The target was a UspA domain-containing protein from Chloroflexota.

Target sequence: MVHLWRSRAKDETETSKSAPGVGATGDIAVVVEDNKLDNELVRLACLMAKKAKRKVHLVYIIEVPRTLPLKAVLTKESEHADKLLTDALTIADDAGCDAVAEVVQARDAGPAIVDEARDHACALILLGLVRDPHKIHNDLGKTIPYVLTNAPCRVWVVEDPCKDARDAKDAKDAKEAKEVTSQKS

Starting binder: MLIKIEELEVKIKRGDGEFYYKLVVKEDEDDPDDLYVLIYKKVEGFWVLITFYKADEPSKQWPEDEEEKEDYELLKKEAEELVKKVKKR

All structures and binding effects described here were predicted by computation, and none was measured.

The first candidate, E9N with L49W, ranked far worse than the starting binder. The binder's Leu49 had rested against target Leu140, Leu148 and Val157 while forming a backbone hydrogen bond with Val157. Its Glu9 had touched target Ala177 and paired backbones with Lys178. The mutant had no reliable docked position. Tryptophan may have been too bulky for the leucine's hydrophobic site, though the two mutations could not be separated. The start remained the incumbent, or best design so far.

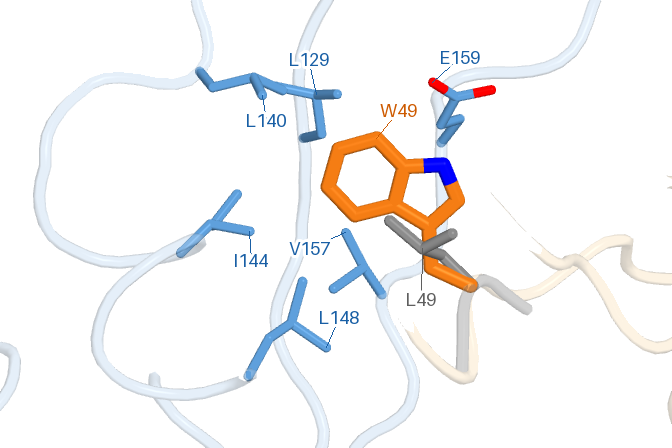
L49W near target Leu140, Leu148 and Val157, with the old side chain gray, the new one orange and target residues blue. These views use one predicted model apiece and draw its polar contacts as dashes; the text counts only contacts that most of the models share.

E44K, L49F and E68Y together were predicted to bind far more weakly, again without a credible complex. Binder Glu44 had formed a salt bridge with target Lys51, so a lysine there could have turned attraction into repulsion. Position 49 received another aromatic ring, while binder Glu68 had only grazed target Arg154.

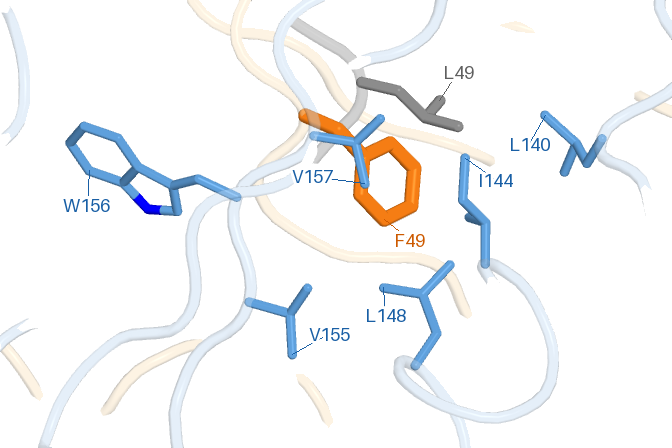
L49F among target Leu140, Ile144, Leu148 and Val157.

Pairing E9I with L49F also ranked far worse and left the binder's placement uncertain. Binder Glu44 was intact this time, so suspicion fell on the recurring change at 49. A rigid ring might have pushed the paired strands apart, although Ile9 could also have contributed.

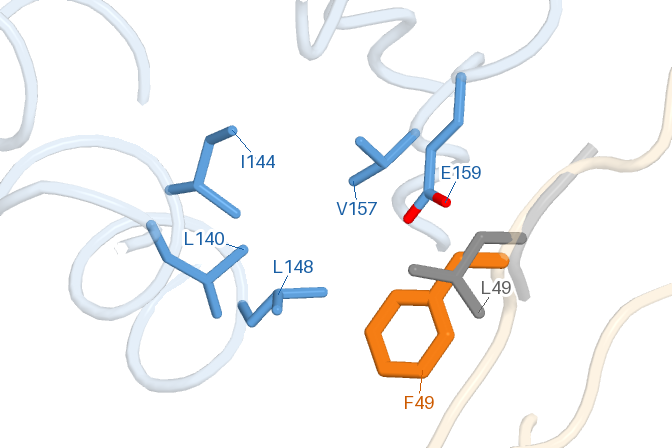
L49F beside target Leu140, Leu148, Val157 and Glu159.

L2N and K13Q left the ranking about the same. Binder Leu2 had only brushed target His137, but Lys13 had made a salt bridge with target Glu179 and backbone hydrogen bonds with Val180 and Ser182. Neither replacement held a lasting contact. The binder shifted, bringing its Ile5 against target His137 and its Lys26 to the backbone of Asn138, which perhaps offset the losses. The incumbent stayed.

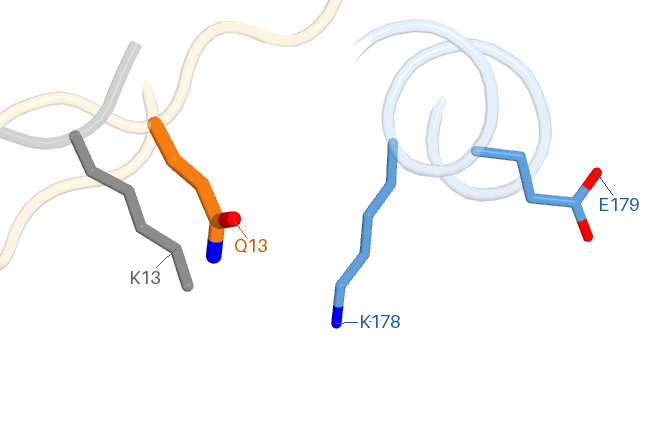
K13Q near target Lys178 and Glu179.

The candidate carrying E9I, F46Y and E81K was predicted to bind more tightly and became the incumbent. Ile9 lay against target Asp173 and Ala177, removing a negative charge that had sat near Asp170. Binder Phe46 had touched only target Val158. Tyrosine kept that contact, reached Arg166 and hydrogen-bonded to Glu40, suggesting that its hydroxyl suited the polar edge of this site. Lys81 made no stable contact. Elsewhere, binder Tyr20 settled onto target Ala174 and Ala177, while Lys13 lost its backbone bonds. No single mutation could be credited, but finding Ile9 in an improved design made L49F the likelier cause of that pair's earlier collapse.

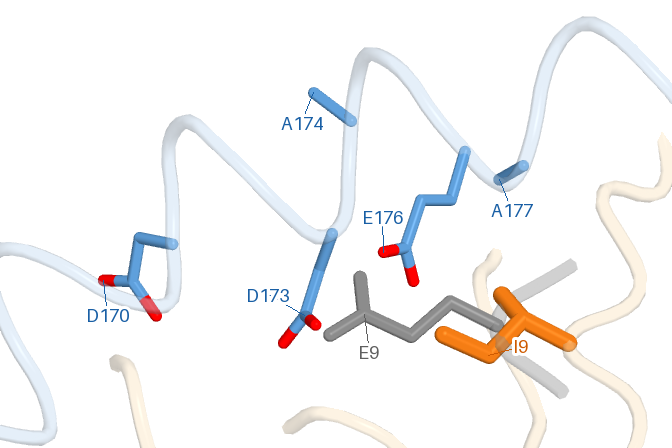
E9I alongside target Asp170, Asp173 and Ala177.

With K11R, Y20R and L49D, predicted binding was far weaker and no dependable complex emerged. Binder Lys11 had bonded to target Val180 through its backbone, which arginine could in principle also do. The other mutations put charges against nonpolar target surfaces, Arg20 by Ala174 and Ala177, and Asp49 by Leu148 and Val157. Burying a carboxylate without a partner is costly, so position 49 seemed sensitive to polarity as well as shape.

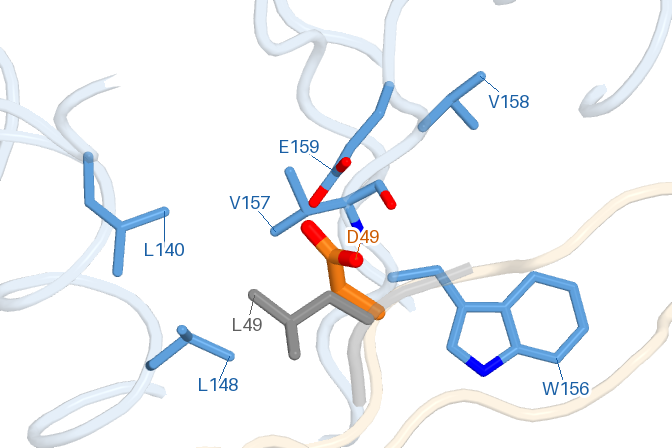
L49D overlaid on the earlier design's pose, near target Leu140, Leu148 and Val157.

M1G plus E64F ranked better, and both mutations were carried forward. Binder Glu64 had scarcely reached target Val22, whereas phenylalanine lay against Cys153 and Arg154. An aromatic face can cover a cysteine and the flat end of an arginine, which plausibly gave this loop a foothold. Next door, binder Asp65 gained a salt bridge to Arg154. Gly1 gave up methionine's contact with target His137, so position 64 looked the likelier source of the gain, though it was not tested alone.

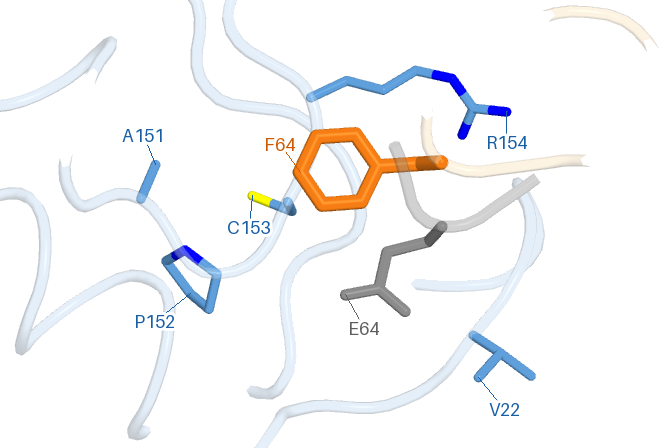
E64F next to target Pro152, Cys153 and Arg154.

A far worse ranking followed F52Y and D65T. Tyr52 kept phenylalanine's contacts with target Pro145 and Leu148 and added Leu140, but brought a hydroxyl into nonpolar surroundings. Thr65 lost the salt bridge to target Arg154. The binder also moved, and its Leu8 and Ile9 came away from target Lys178 and Ala177. Either mutation could have triggered the shift.

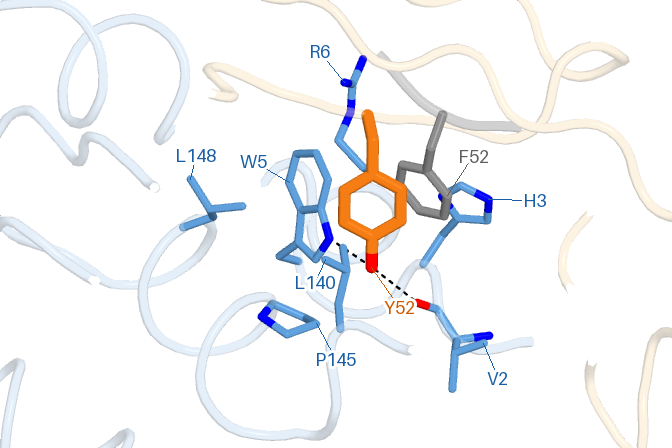
F52Y near target Leu140, Pro145 and Leu148, with the old binder overlaid on the new pose.

K11Q and D65E made no appreciable difference to predicted binding and were not kept. Binder Lys11 had paired backbones with target Lys178 and Val180 and touched Glu179, while glutamine only skimmed Val180 and Thr181. Glu65 preserved the salt bridge to target Arg154 and also leaned against that residue. Either acid apparently served at 65, but the contacts did not explain why loosening position 11 cost so little.

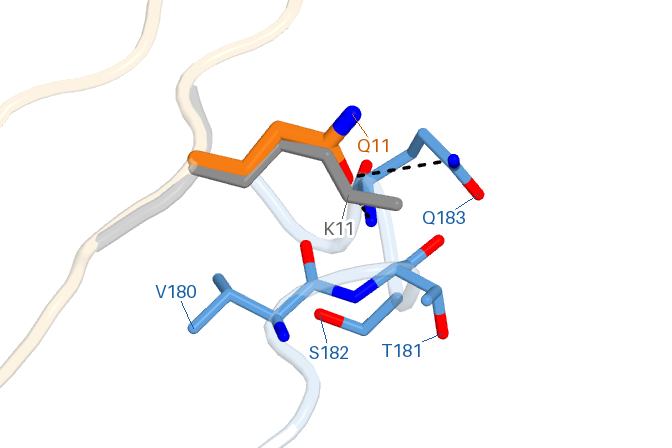
K11Q by target Val180 and Thr181, with the old binder overlaid on the new pose.

K41Y with Q61N was predicted to bind more tightly, making this candidate the incumbent. Binder Gln61 had touched target Thr149 and hydrogen-bonded to its backbone. The shorter asparagine instead sat against Leu148 and bonded to the backbone of Cys153, perhaps securing the loop beside binder Phe64. Binder Glu70 also gained a salt bridge to target Lys184. Position 41 had no persistent target contact before or after, so any contribution from it was presumably indirect.

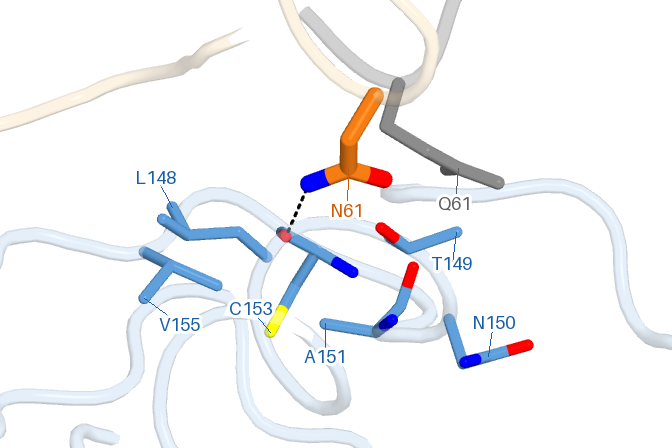
Q61N among target Leu148, Thr149 and Cys153.

The ranking held roughly level for L2N, I3N and K4W, leaving the incumbent in place. The backbone of binder Leu2 had bonded to target Asp139, Ile3 had rested on His137, and Lys4 had just reached the same histidine. Both asparagines made only glancing contacts, and the tryptophan found no regular partner. The binder's N-terminus therefore seemed to contribute little.

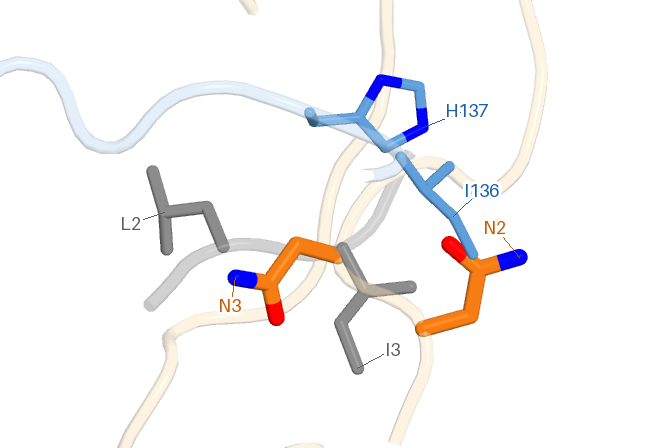
L2N and I3N near target Ile136 and His137, with the old binder overlaid on the new pose.

Combining I3D, Y20I and D65W gave far weaker predicted binding. Asp3 still touched target His137, but Ile20 no longer covered Ala174 and Ala177. Trp65 lay against target Arg154 with no charge to form a salt bridge. Binder Lys42 and Trp47 also lost their polar bonds to target Asp173. The damage may have come from weakening both the grip on that target helix and the pairing with Arg154.

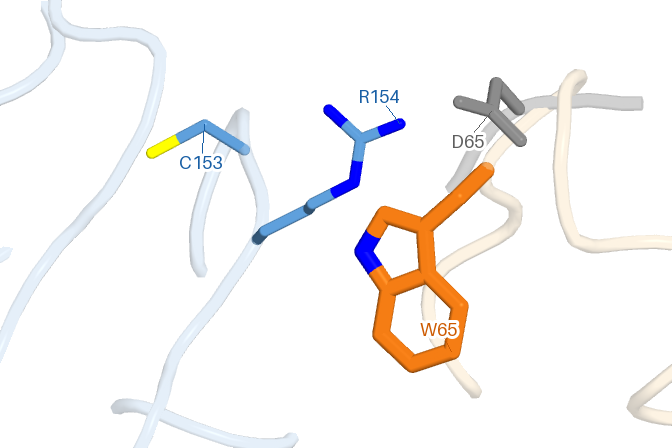
D65W beside target Cys153 and Arg154, with the old binder overlaid on the new pose.

Y46F, N61R and F64E ranked far worse. Phe46 retained target Val158 and touched Asp160, but without a hydroxyl it lost the hydrogen bonds to Glu40 and Arg166. Arg61 and Glu64 both disengaged, abandoning target Leu148, Cys153 and Arg154. The result supported the value of the three replaced residues as a group without showing which mattered most.

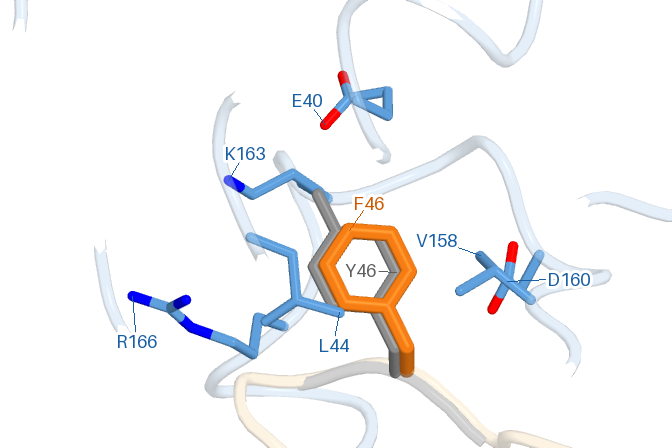
Y46F near target Glu40, Val158, Asp160 and Arg166.

For F52Y with E68S, binding was predicted to be far weaker. Tyr52 still touched target Pro145 and Leu148, while Ser68 lost the salt bridge that binder Glu68 made to target Arg154 in the incumbent. Binder Asn61 also slipped off Leu148. Both Tyr52 candidates had now fared badly, consistent with an unwelcome hydroxyl, but each had also removed an acidic partner of Arg154.

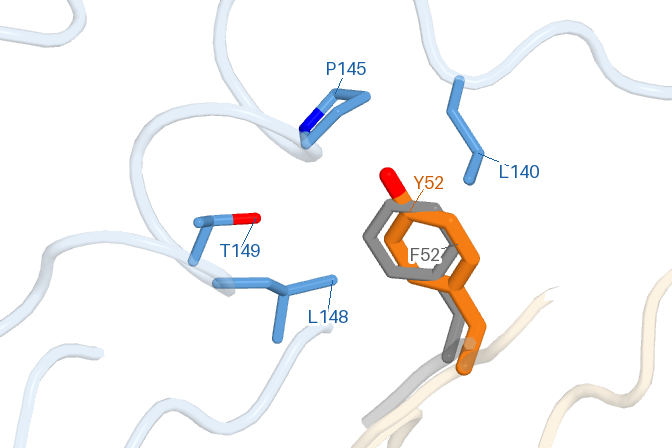
F52Y against target Pro145 and Leu148.

The candidate with I3A, E44Y and N61M ranked worse. Ala3 maintained contact with target His137. Tyr44 kept Leu44 and Leu47 on the target and added Met48, but sacrificed the salt bridge to Lys51. Met61 touched target Leu148 and Thr149 without replacing asparagine's hydrogen bond to Cys153. The extra nonpolar contact apparently did not repay the lost polar interactions.

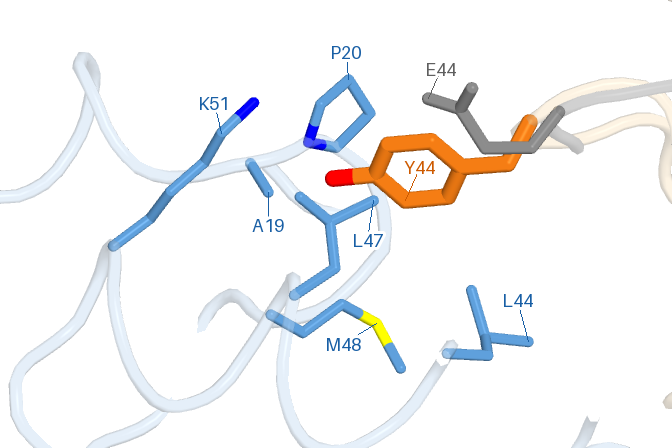
E44Y by target Leu44, Leu47, Met48 and Lys51.

Y20R, F52L and F64R were predicted to bind more weakly, with the binder displaced. Arg20 lost target Ala174 and Ala177, and the smaller Leu52 left Pro145 and only brushed Leu140 and Leu148. Arg64 stayed on target Cys153 and Arg154 and added hydrogen bonds to the backbones of Ala151 and Cys153. Those bonds may have been outweighed by the lost aromatic packing and by having a positive charge beside Arg154.

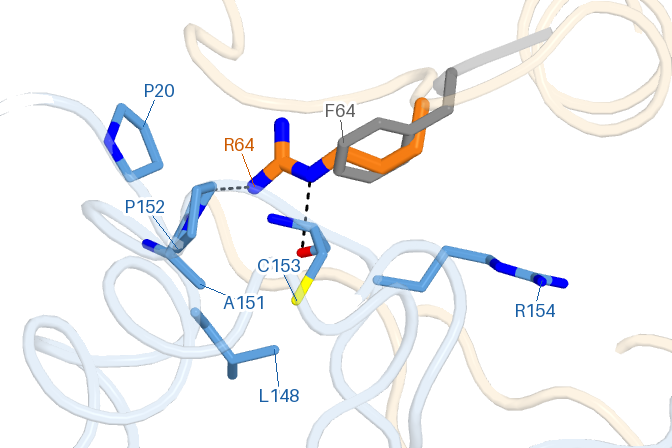
F64R near target Ala151, Cys153 and Arg154.

E44D, F64K and E78Q together ranked worse. The shorter Asp44 kept target Leu47 but lost Leu44 and traded the salt bridge with Lys51 for one with Arg166. Lys64 retained phenylalanine's neighbors, though it placed a positive charge by target Arg154. Gln78 still touched target Lys178 and Val180, with a hydrogen bond to Lys178 replacing glutamate's salt bridge. Several small compromises may have added up.

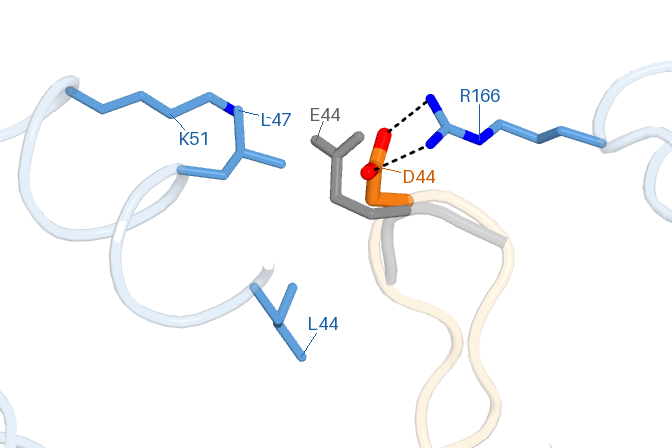
E44D among target Leu44, Leu47, Lys51 and Arg166.

The best design overall was the incumbent established by K41Y and Q61N, which also carried M1G, E9I, F46Y, E64F and E81K. It ranked far better than the start and had a confidently predicted interface.

Final binder: GLIKIEELIVKIKRGDGEFYYKLVVKEDEDDPDDLYVLIYYKVEGYWVLITFYKADEPSKNWPFDEEEKEDYELLKKEAEKLVKKVKKR

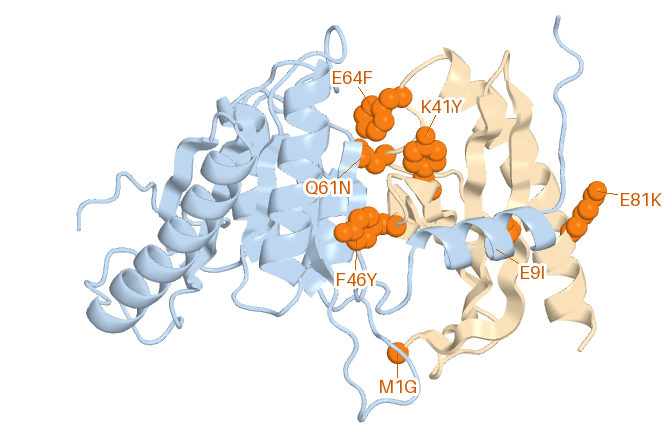
The final complex, with the target pale blue, the binder pale orange and side chains that differ from the start as orange spheres.

For this target, the predictions favored a binder strand paired with Val157 and supported by closely fitting hydrophobic side chains. That meant leucine at binder position 49 against target Leu140 and Leu148, and phenylalanine at 52 against Pro145 and Leu148. Tyr46 suited the boundary between target Val158 and the charged Glu40 and Arg166, while Ile9 and Tyr20 covered the helix around Ala177. In the binder's loop, the favored pair was Asn61, bonded to the backbone of target Cys153, and Phe64, lying against Cys153 and Arg154.

Around these contacts, the preferred designs placed acids opposite the target's basic residues: Glu44 for Lys51, aspartate or glutamate at 65 and Glu68 for Arg154, and Glu78 for Lys178. The binder's N-terminus and positions 11 and 13 appeared more forgiving. Although mutations were always tested in groups, the predictions argued against an aromatic or acidic residue at 49, replacing the rings at 20 and 52, a charge at 64, and giving up those salt bridges for extra bulk.